An antibody against the HMA domain of the Arabidopsis thaliana copper-transporting ATPase RAN1 faces a chemically mixed surface. Acidic side chains, costly to strip of water, lie among small hydrophobic patches and glycine-containing loops that offer mostly backbone.

Target: LVGQFTIGGMTCAACVNSVEGILRDLPGVKRAVVALSTSLGEVEYDPNVINKDDIVNAIEDAGFEGS

Starting Fv: VH: QVQLVQSGAEVKKPGASVKVSCKASGYTSINALIHWVRQAPGQGLEWMGRIAIPVNRRKYAPRLQDRVTMTRDTSTSTVYMELSSLRSEDTAVYYCARDDVIEHRYYWGQGTTVTVSS VL: DVVMTQSPLSLPVTLGQPASISCKSSQSLPSSYASTNKHWFQQRPGQSPRRLIYKVSERDSGVPDRFSGSGSGTDFTLKISRVEAEDVGVYYCMQSRRGLSTFGQGTRLEIK

The predicted pose of the binder on its target:
């Protein structure tokens, strides 16, 4: 599946790289691309392993705003 | 080297408020979580909440959310935890802890003893 | 709310012997995120806590390799392969979810 997520609180390229790294390290995530200008992340994931709520939880647990 | 230095011990009466500070010095990541954790005498650790840096987002433990406020002063690299309507069961050592999530570093302050007694 | 239950609560161990501490989360499964949001802390007598293990099995910097973590789903274990005198203290598991964190009640490790 491919999901789109709003990611609040990213202020620079280092924040983007951080969020991409966190998402890519999640079991079940195949790829993640995050754009600072739109505050959006696109995540391709295996729904049998991980769901959208888990991805939001990971974003929130890293201190960013996820939805 | 990162250090977290907390404000000094406090003695308060029931019904008062207390505000504990936690100042970071040394090199620190631009993204961090600052947690507040308390420990009553002879008891375990209780997570109170956290404030995210730089986004200034706060999450509080549900049991405390009506009484706790966490704030920050970016200019002094200091975060604050304020607990209102104090009761004797709030007597504890209050710790701040900094989680540099991306760099996988975790630091603790020295603790601040808050005593609530009549 | 998530409840973290540790066992045992008191763990007397002979020097040089292994020790194992279990932590169980009340949070539902199955979630792969659950394997990345659990951590272990140590508090030696009279000291601030320190993190030992993050993301179930990753040792924090400076933590000896006799400490290891494992687990899946709701079950999470800290093992010490050979207990040393400096390991005396209280050990806490912790889980984060939705930006909220919860500690277990603690396991007191003592040398007998």
């Amino acid at each position: 599946l491919v999901g789109q997520f709003t990611i609040g609180g990213m202020t620079c390229a280092a924040c983007v790289n951080s969020v991409e790294g966190i998402l890519r390290d999640l079991p079940g995530v195949k790829r993640a691309v995050v754009a600072l200008s739109t505050s959006l992340g696109e995540v391709e994931y295996d729904p049998n392993v991980i769901n959208k709520d888990d991805i939001v939880n990971a974003i929130e647990d890293a201190g960013f705003e996820g939805s | 080297q990162v250090q977290l230095v907390q404000s000094g011990a406090e003695v308060k009466k029931p019904g008062a408020s207390v505000k504990v500070s936690c100042k970071a010095s040394g090199y620190t990541s631009i993204n961090a979580l600052i947690h507040w954790v308390r420990q009553a005498p002879g008891q375990g650790l209780e997570w109170m909440g956290r404030i995210a840096i730089p986004v200034n987002r706060r999450k509080y433990a549900p049991r405390l959310q009506d009484r706790v406020t966490m704030t920050r002063d970016t200019s002094t690299s200091t975060v604050y935890m304020e607990l209102s309507s104090l009761r004797s069961e709030d007597t504890a050592v209050y710790y701040c802890a900094r989680d540099d999530v991306i760099e996988h570093r975790y630091y603790w302050g020295q603790g601040t003893t808050v005593t609530v007694s009549s | 709310d998530v409840v973290m239950t540790q066992s045992p609560l008191s763990l007397p161990v002979t020097l040089g012997q292994p020790a194992s501490i279990s932590c169980k989360s009340s949070q539902s499964l199955p979630s792969s995120y659950a394997s990345t949001n659990k951590h272990w802390f140590q508090q030696r007598p009279g000291q601030s806590p320190r993190r030992l293990i993050y993301k179930v099995s990753e040792r924090d910097s400076g933590v000896p390799d006799r400490f290891s973590g494992s687990g899946s789903g709701t079950d999470f274990t800290l093992k010490i392969s050979r207990v040393e005198a400096e390991d005396v203290g209280v050990y806490y598991c912790m889980q984060s979810r939705r930006g909220l964190s919860t500690f277990g009640q603690g396991t007191r490790l003592e040398i007998k």

All structures and changes in binding here come from prediction rather than experiment. Numbering is sequential along each chain; binder residues carry VH or VL, and unprefixed residues belong to the target. Each mutant is compared with the parent, the best design so far.

## VL S31D + K38R

VL S31 hydrogen-bonds to D54, while VL K38, also in CDR-L1, has no lasting contact. Computed binding holds level. Neither new residue engages the target, so the serine's bond seems dispensable, or is offset by gains such as a bond from VH H104 to D25.

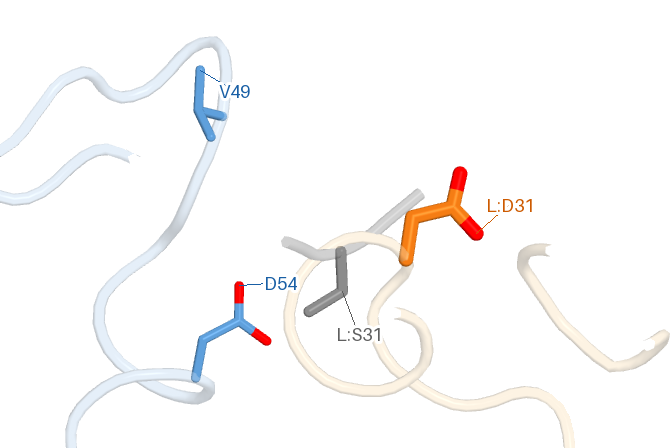
VL S31D near V49 and D54, with the old side chain gray, the new one orange and target residues blue. In every panel, a dashed line is a polar contact in that particular model; some don't hold up in repeat predictions, and the text doesn't count them.

## VL Y33K + S96K

VL Y33 lies against L26, D54, N57, A58 and D61, hydrogen-bonding to the last; VL S96, in CDR-L3, only grazes D61. The mutant comes out ahead in the prediction and becomes the parent. VL K33 merely brushes N48 and V49, but VL K96 rests against D61, and the VL R98 backbone bonds to N57. Added positive charge plausibly suits this acidic helix, though neither edit can be credited alone.

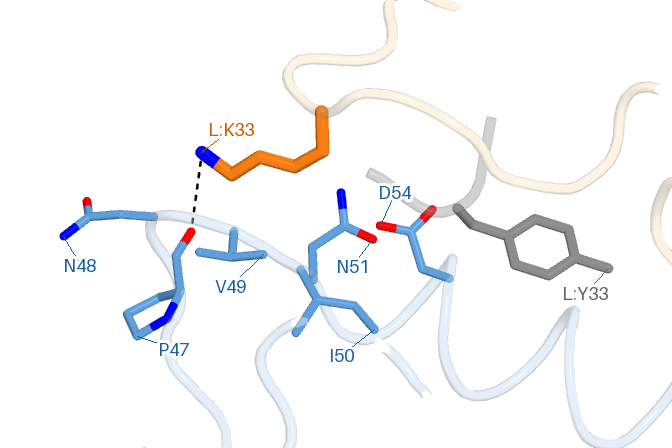
VL Y33K near N48, V49 and D54, with the old binder overlaid on the new pose.

## VL R97K

VL R97, in CDR-L3, forms a salt bridge with D53. With lysine, the prediction scarcely moves. The bridge gives way to glancing contacts with N57 and D61, suggesting that this ion pair is not essential.

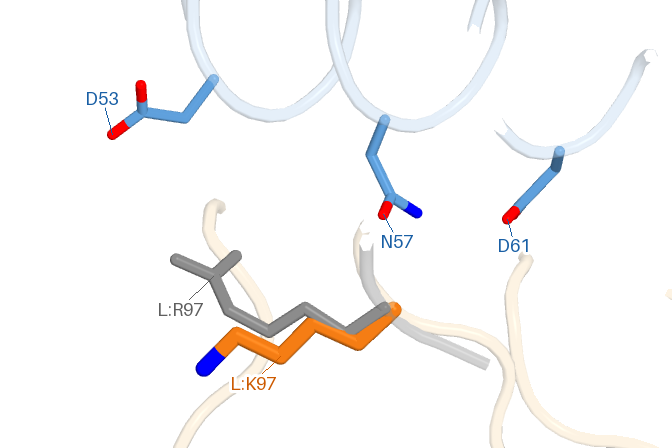
VL R97K with D53, N57 and D61.

## VH N31A + I102L

VH N31, in CDR-H1, hydrogen-bonds to S18, and VH I102, in CDR-H3, covers S18 and I22. By the model, the mutant is about as likely to bind as the parent. Alanine gives up the bond, while leucine keeps both contacts and adds G21, possibly in compensation.

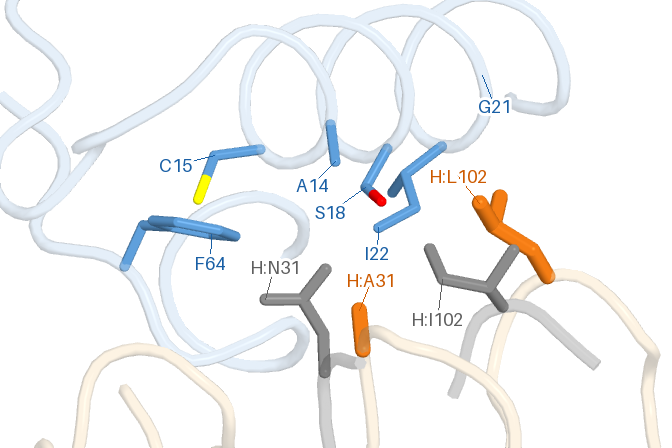
VH N31A + I102L beside S18, G21 and I22.

## VL K33Y + R97L

VL K33 skims N48 and V49, and VL R97 pairs with D53. Computed binding stays about the same, although the pose shifts. The restored tyrosine meets L26 and A58 and bonds to D61, while leucine finds no stable partner. Lysine at VL 33 therefore seems optional, though the shift complicates the comparison.

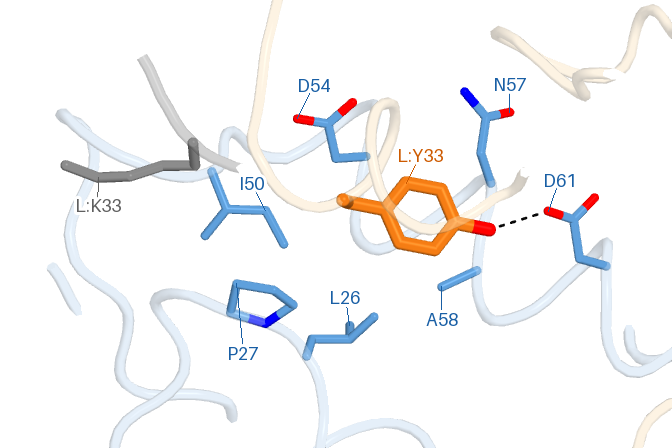
VL K33Y near L26, A58 and D61, with the old binder overlaid on the new pose.

## VH V55N

VH V55, in CDR-H2, leans on F64. Computed binding goes up with asparagine, and the edit is carried forward. VH N55 sits against G9 and hydrogen-bonds to the backbones of G9 and G63. Glycines leave the main chain accessible, and an amide probably satisfies polar groups there that valine cannot.

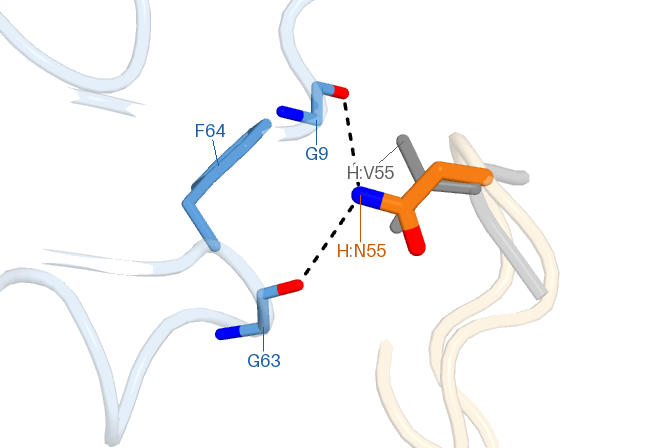
VH V55N among G9, G63 and F64.

## VL S32I

In this parent, VL S32 of CDR-L1 hydrogen-bonds to D54. The mutant comes out level in the prediction. Isoleucine makes no persistent contact, but neighbouring VL S31 now bonds to D54 and the V49 backbone, apparently covering the loss.

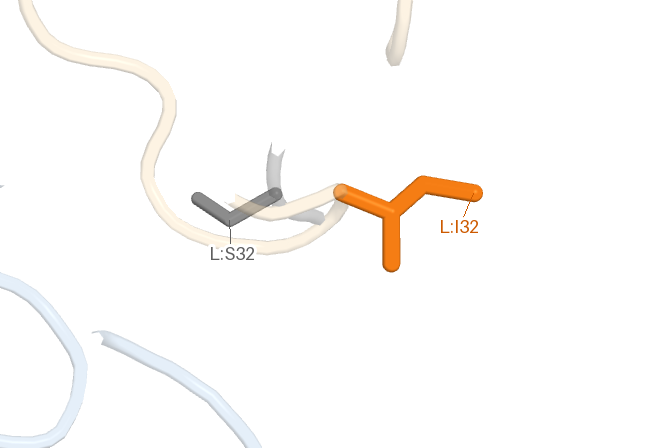
VL S32I, with the old binder overlaid on the new pose and no target residue near enough to draw.

## VH P54I

VH P54, in CDR-H2, lightly touches T11, C15 and F64. Isoleucine leaves computed binding essentially unchanged. It settles against C15 and F64, but polar contacts rearrange, and losses such as the bond from VH R50 to the E60 backbone may cancel the benefit.

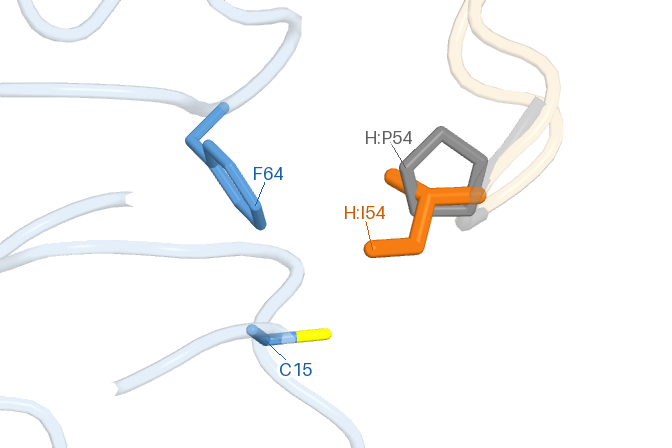
VH P54I beside C15 and F64.

## VL S32I + R97L

VL S32 bonds to D54, and VL R97 bridges to D53. Replacing both makes little predicted difference. Isoleucine has no regular partner, leucine just reaches N57 and D61, and VL R98 also loses its bridge to D53. New VH packing against C15 and A62 may balance these losses.

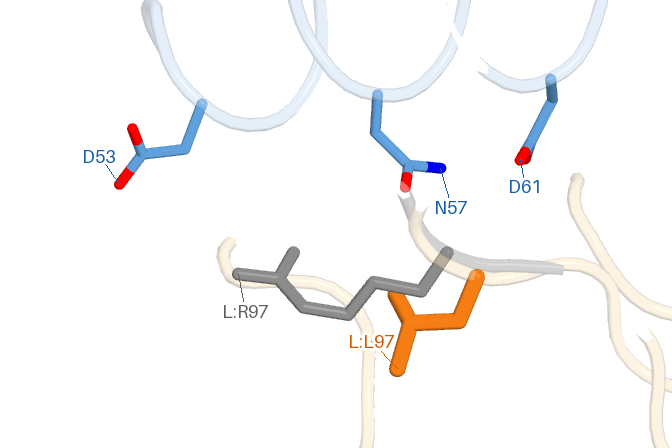
VL R97L with D53, N57 and D61.

## VH I102L

VH I102, which contacts S18 and I22, is now edited alone. The mutant comes out neither ahead nor behind in the prediction. Leucine moves to G21 while VH V101 takes up I22, so CDR-H3 seems able to cover this helix with either isomer.

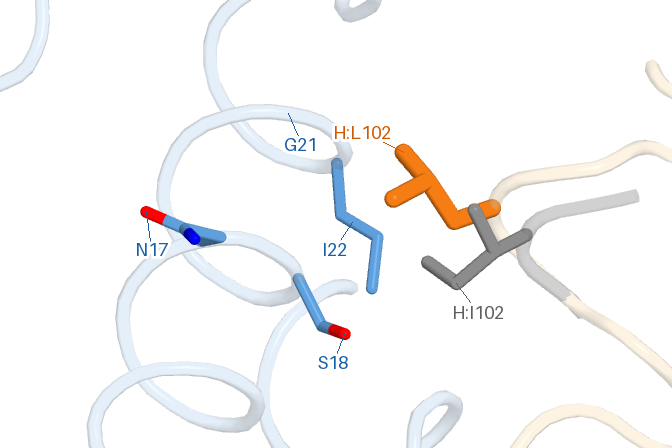
VH I102L near S18, G21 and I22.

## VH R57I

VH R57, in CDR-H2, touches G9 and forms a salt bridge with E65. The mutant is more likely to bind, by the model, and replaces the parent. Isoleucine lies against F64 and E65, and VH P54 closes on C15. Nonpolar packing around F64 apparently outweighs the loss of both this bridge and the one from VH K59 to E60.

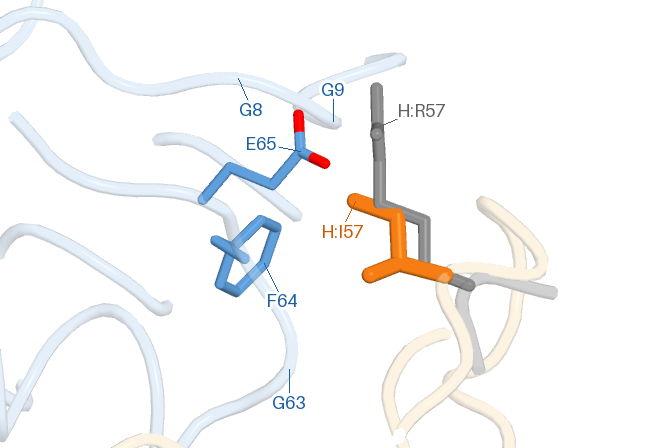
VH R57I with G9, F64 and E65.

## VH R50Y

VH R50, in CDR-H2, hydrogen-bonds to the E60 backbone. Computed binding goes down slightly with tyrosine, so arginine stays. The ring contacts G63 but does not replace the bond, and a neutral side chain may suit this acidic neighbourhood less well.

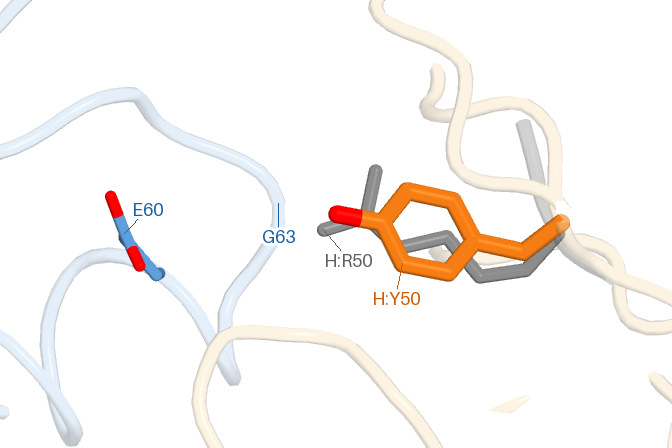
VH R50Y beside E60 and G63.

## VH P54I + VL S32I

VH P54 now rests on C15, while VL S32 has no consistent contact. The predicted result is roughly a tie. VH I54 covers C15 and F64, and VL I32 meets N48, V49 and I50. Contacts with S18 and P27 lapse elsewhere, perhaps offsetting the added packing.

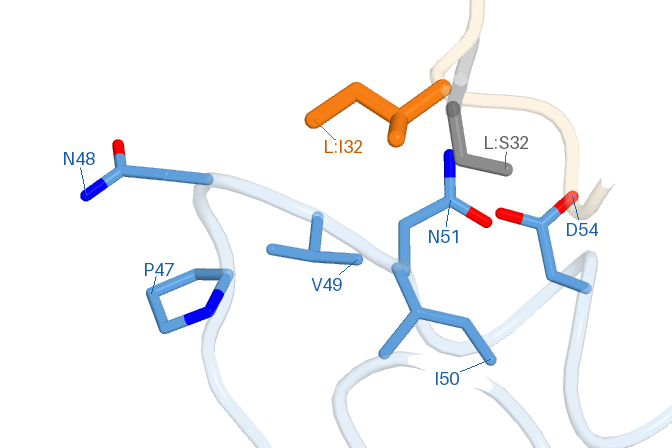
VL S32I near N48, V49 and I50.

## VL A34Y

VL A34, in CDR-L1, sits against V49. Tyrosine brings no appreciable change in computed binding, and the parent stands. The ring reaches L26, P27, I50 and D54, but CDR-L3 loses contacts with D53 and D61, which suggests a trade between the loops.

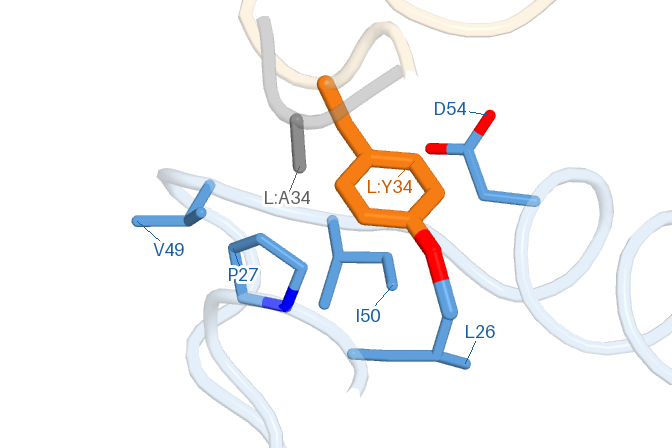
VL A34Y among L26, P27, V49, I50 and D54.

## The resulting design

The best design carries VL Y33K + S96K and VH V55N + R57I. It comes out far ahead of the start in the prediction, with moderate confidence in its modelled interface.

Final Fv: VH: QVQLVQSGAEVKKPGASVKVSCKASGYTSINALIHWVRQAPGQGLEWMGRIAIPNNIRKYAPRLQDRVTMTRDTSTSTVYMELSSLRSEDTAVYYCARDDVIEHRYYWGQGTTVTVSS VL: DVVMTQSPLSLPVTLGQPASISCKSSQSLPSSKASTNKHWFQQRPGQSPRRLIYKVSERDSGVPDRFSGSGSGTDFTLKISRVEAEDVGVYYCMQKRRGLSTFGQGTRLEIK

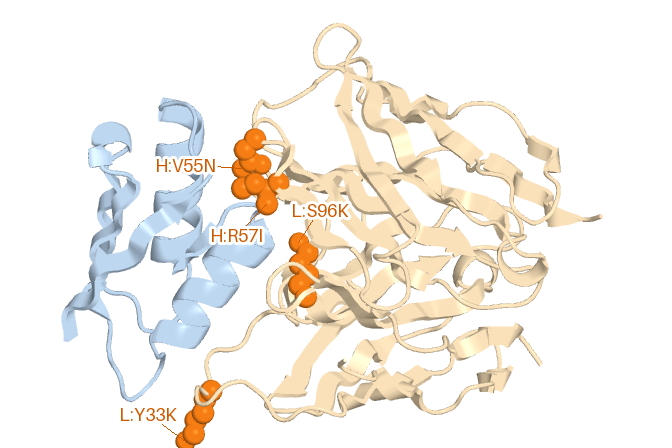
The final complex, with the target pale blue, the binder pale orange and side chains changed from the start as orange spheres.

The predictions favor a CDR-H2 matched to its local partners: an amide at VH 55 for the G9 and G63 backbones, a branched hydrophobe at VH 57 for F64, and arginine at VH 50 for the E60 backbone. Aliphatic residues at VH 101 and 102 cover I22. Along the acidic helix, they favor a positively charged CDR-L3, with VL K96 against D61 and backbone bonds from VL R98 and VL G99, although VL K96 is never tested alone and the VL R97 salt bridge appears replaceable.

The model argues mildly against tyrosine at VH 50. It also gives no reason to add hydrophobic bulk at VH 54, VL 32 or VL 34, where any new contacts come with losses elsewhere.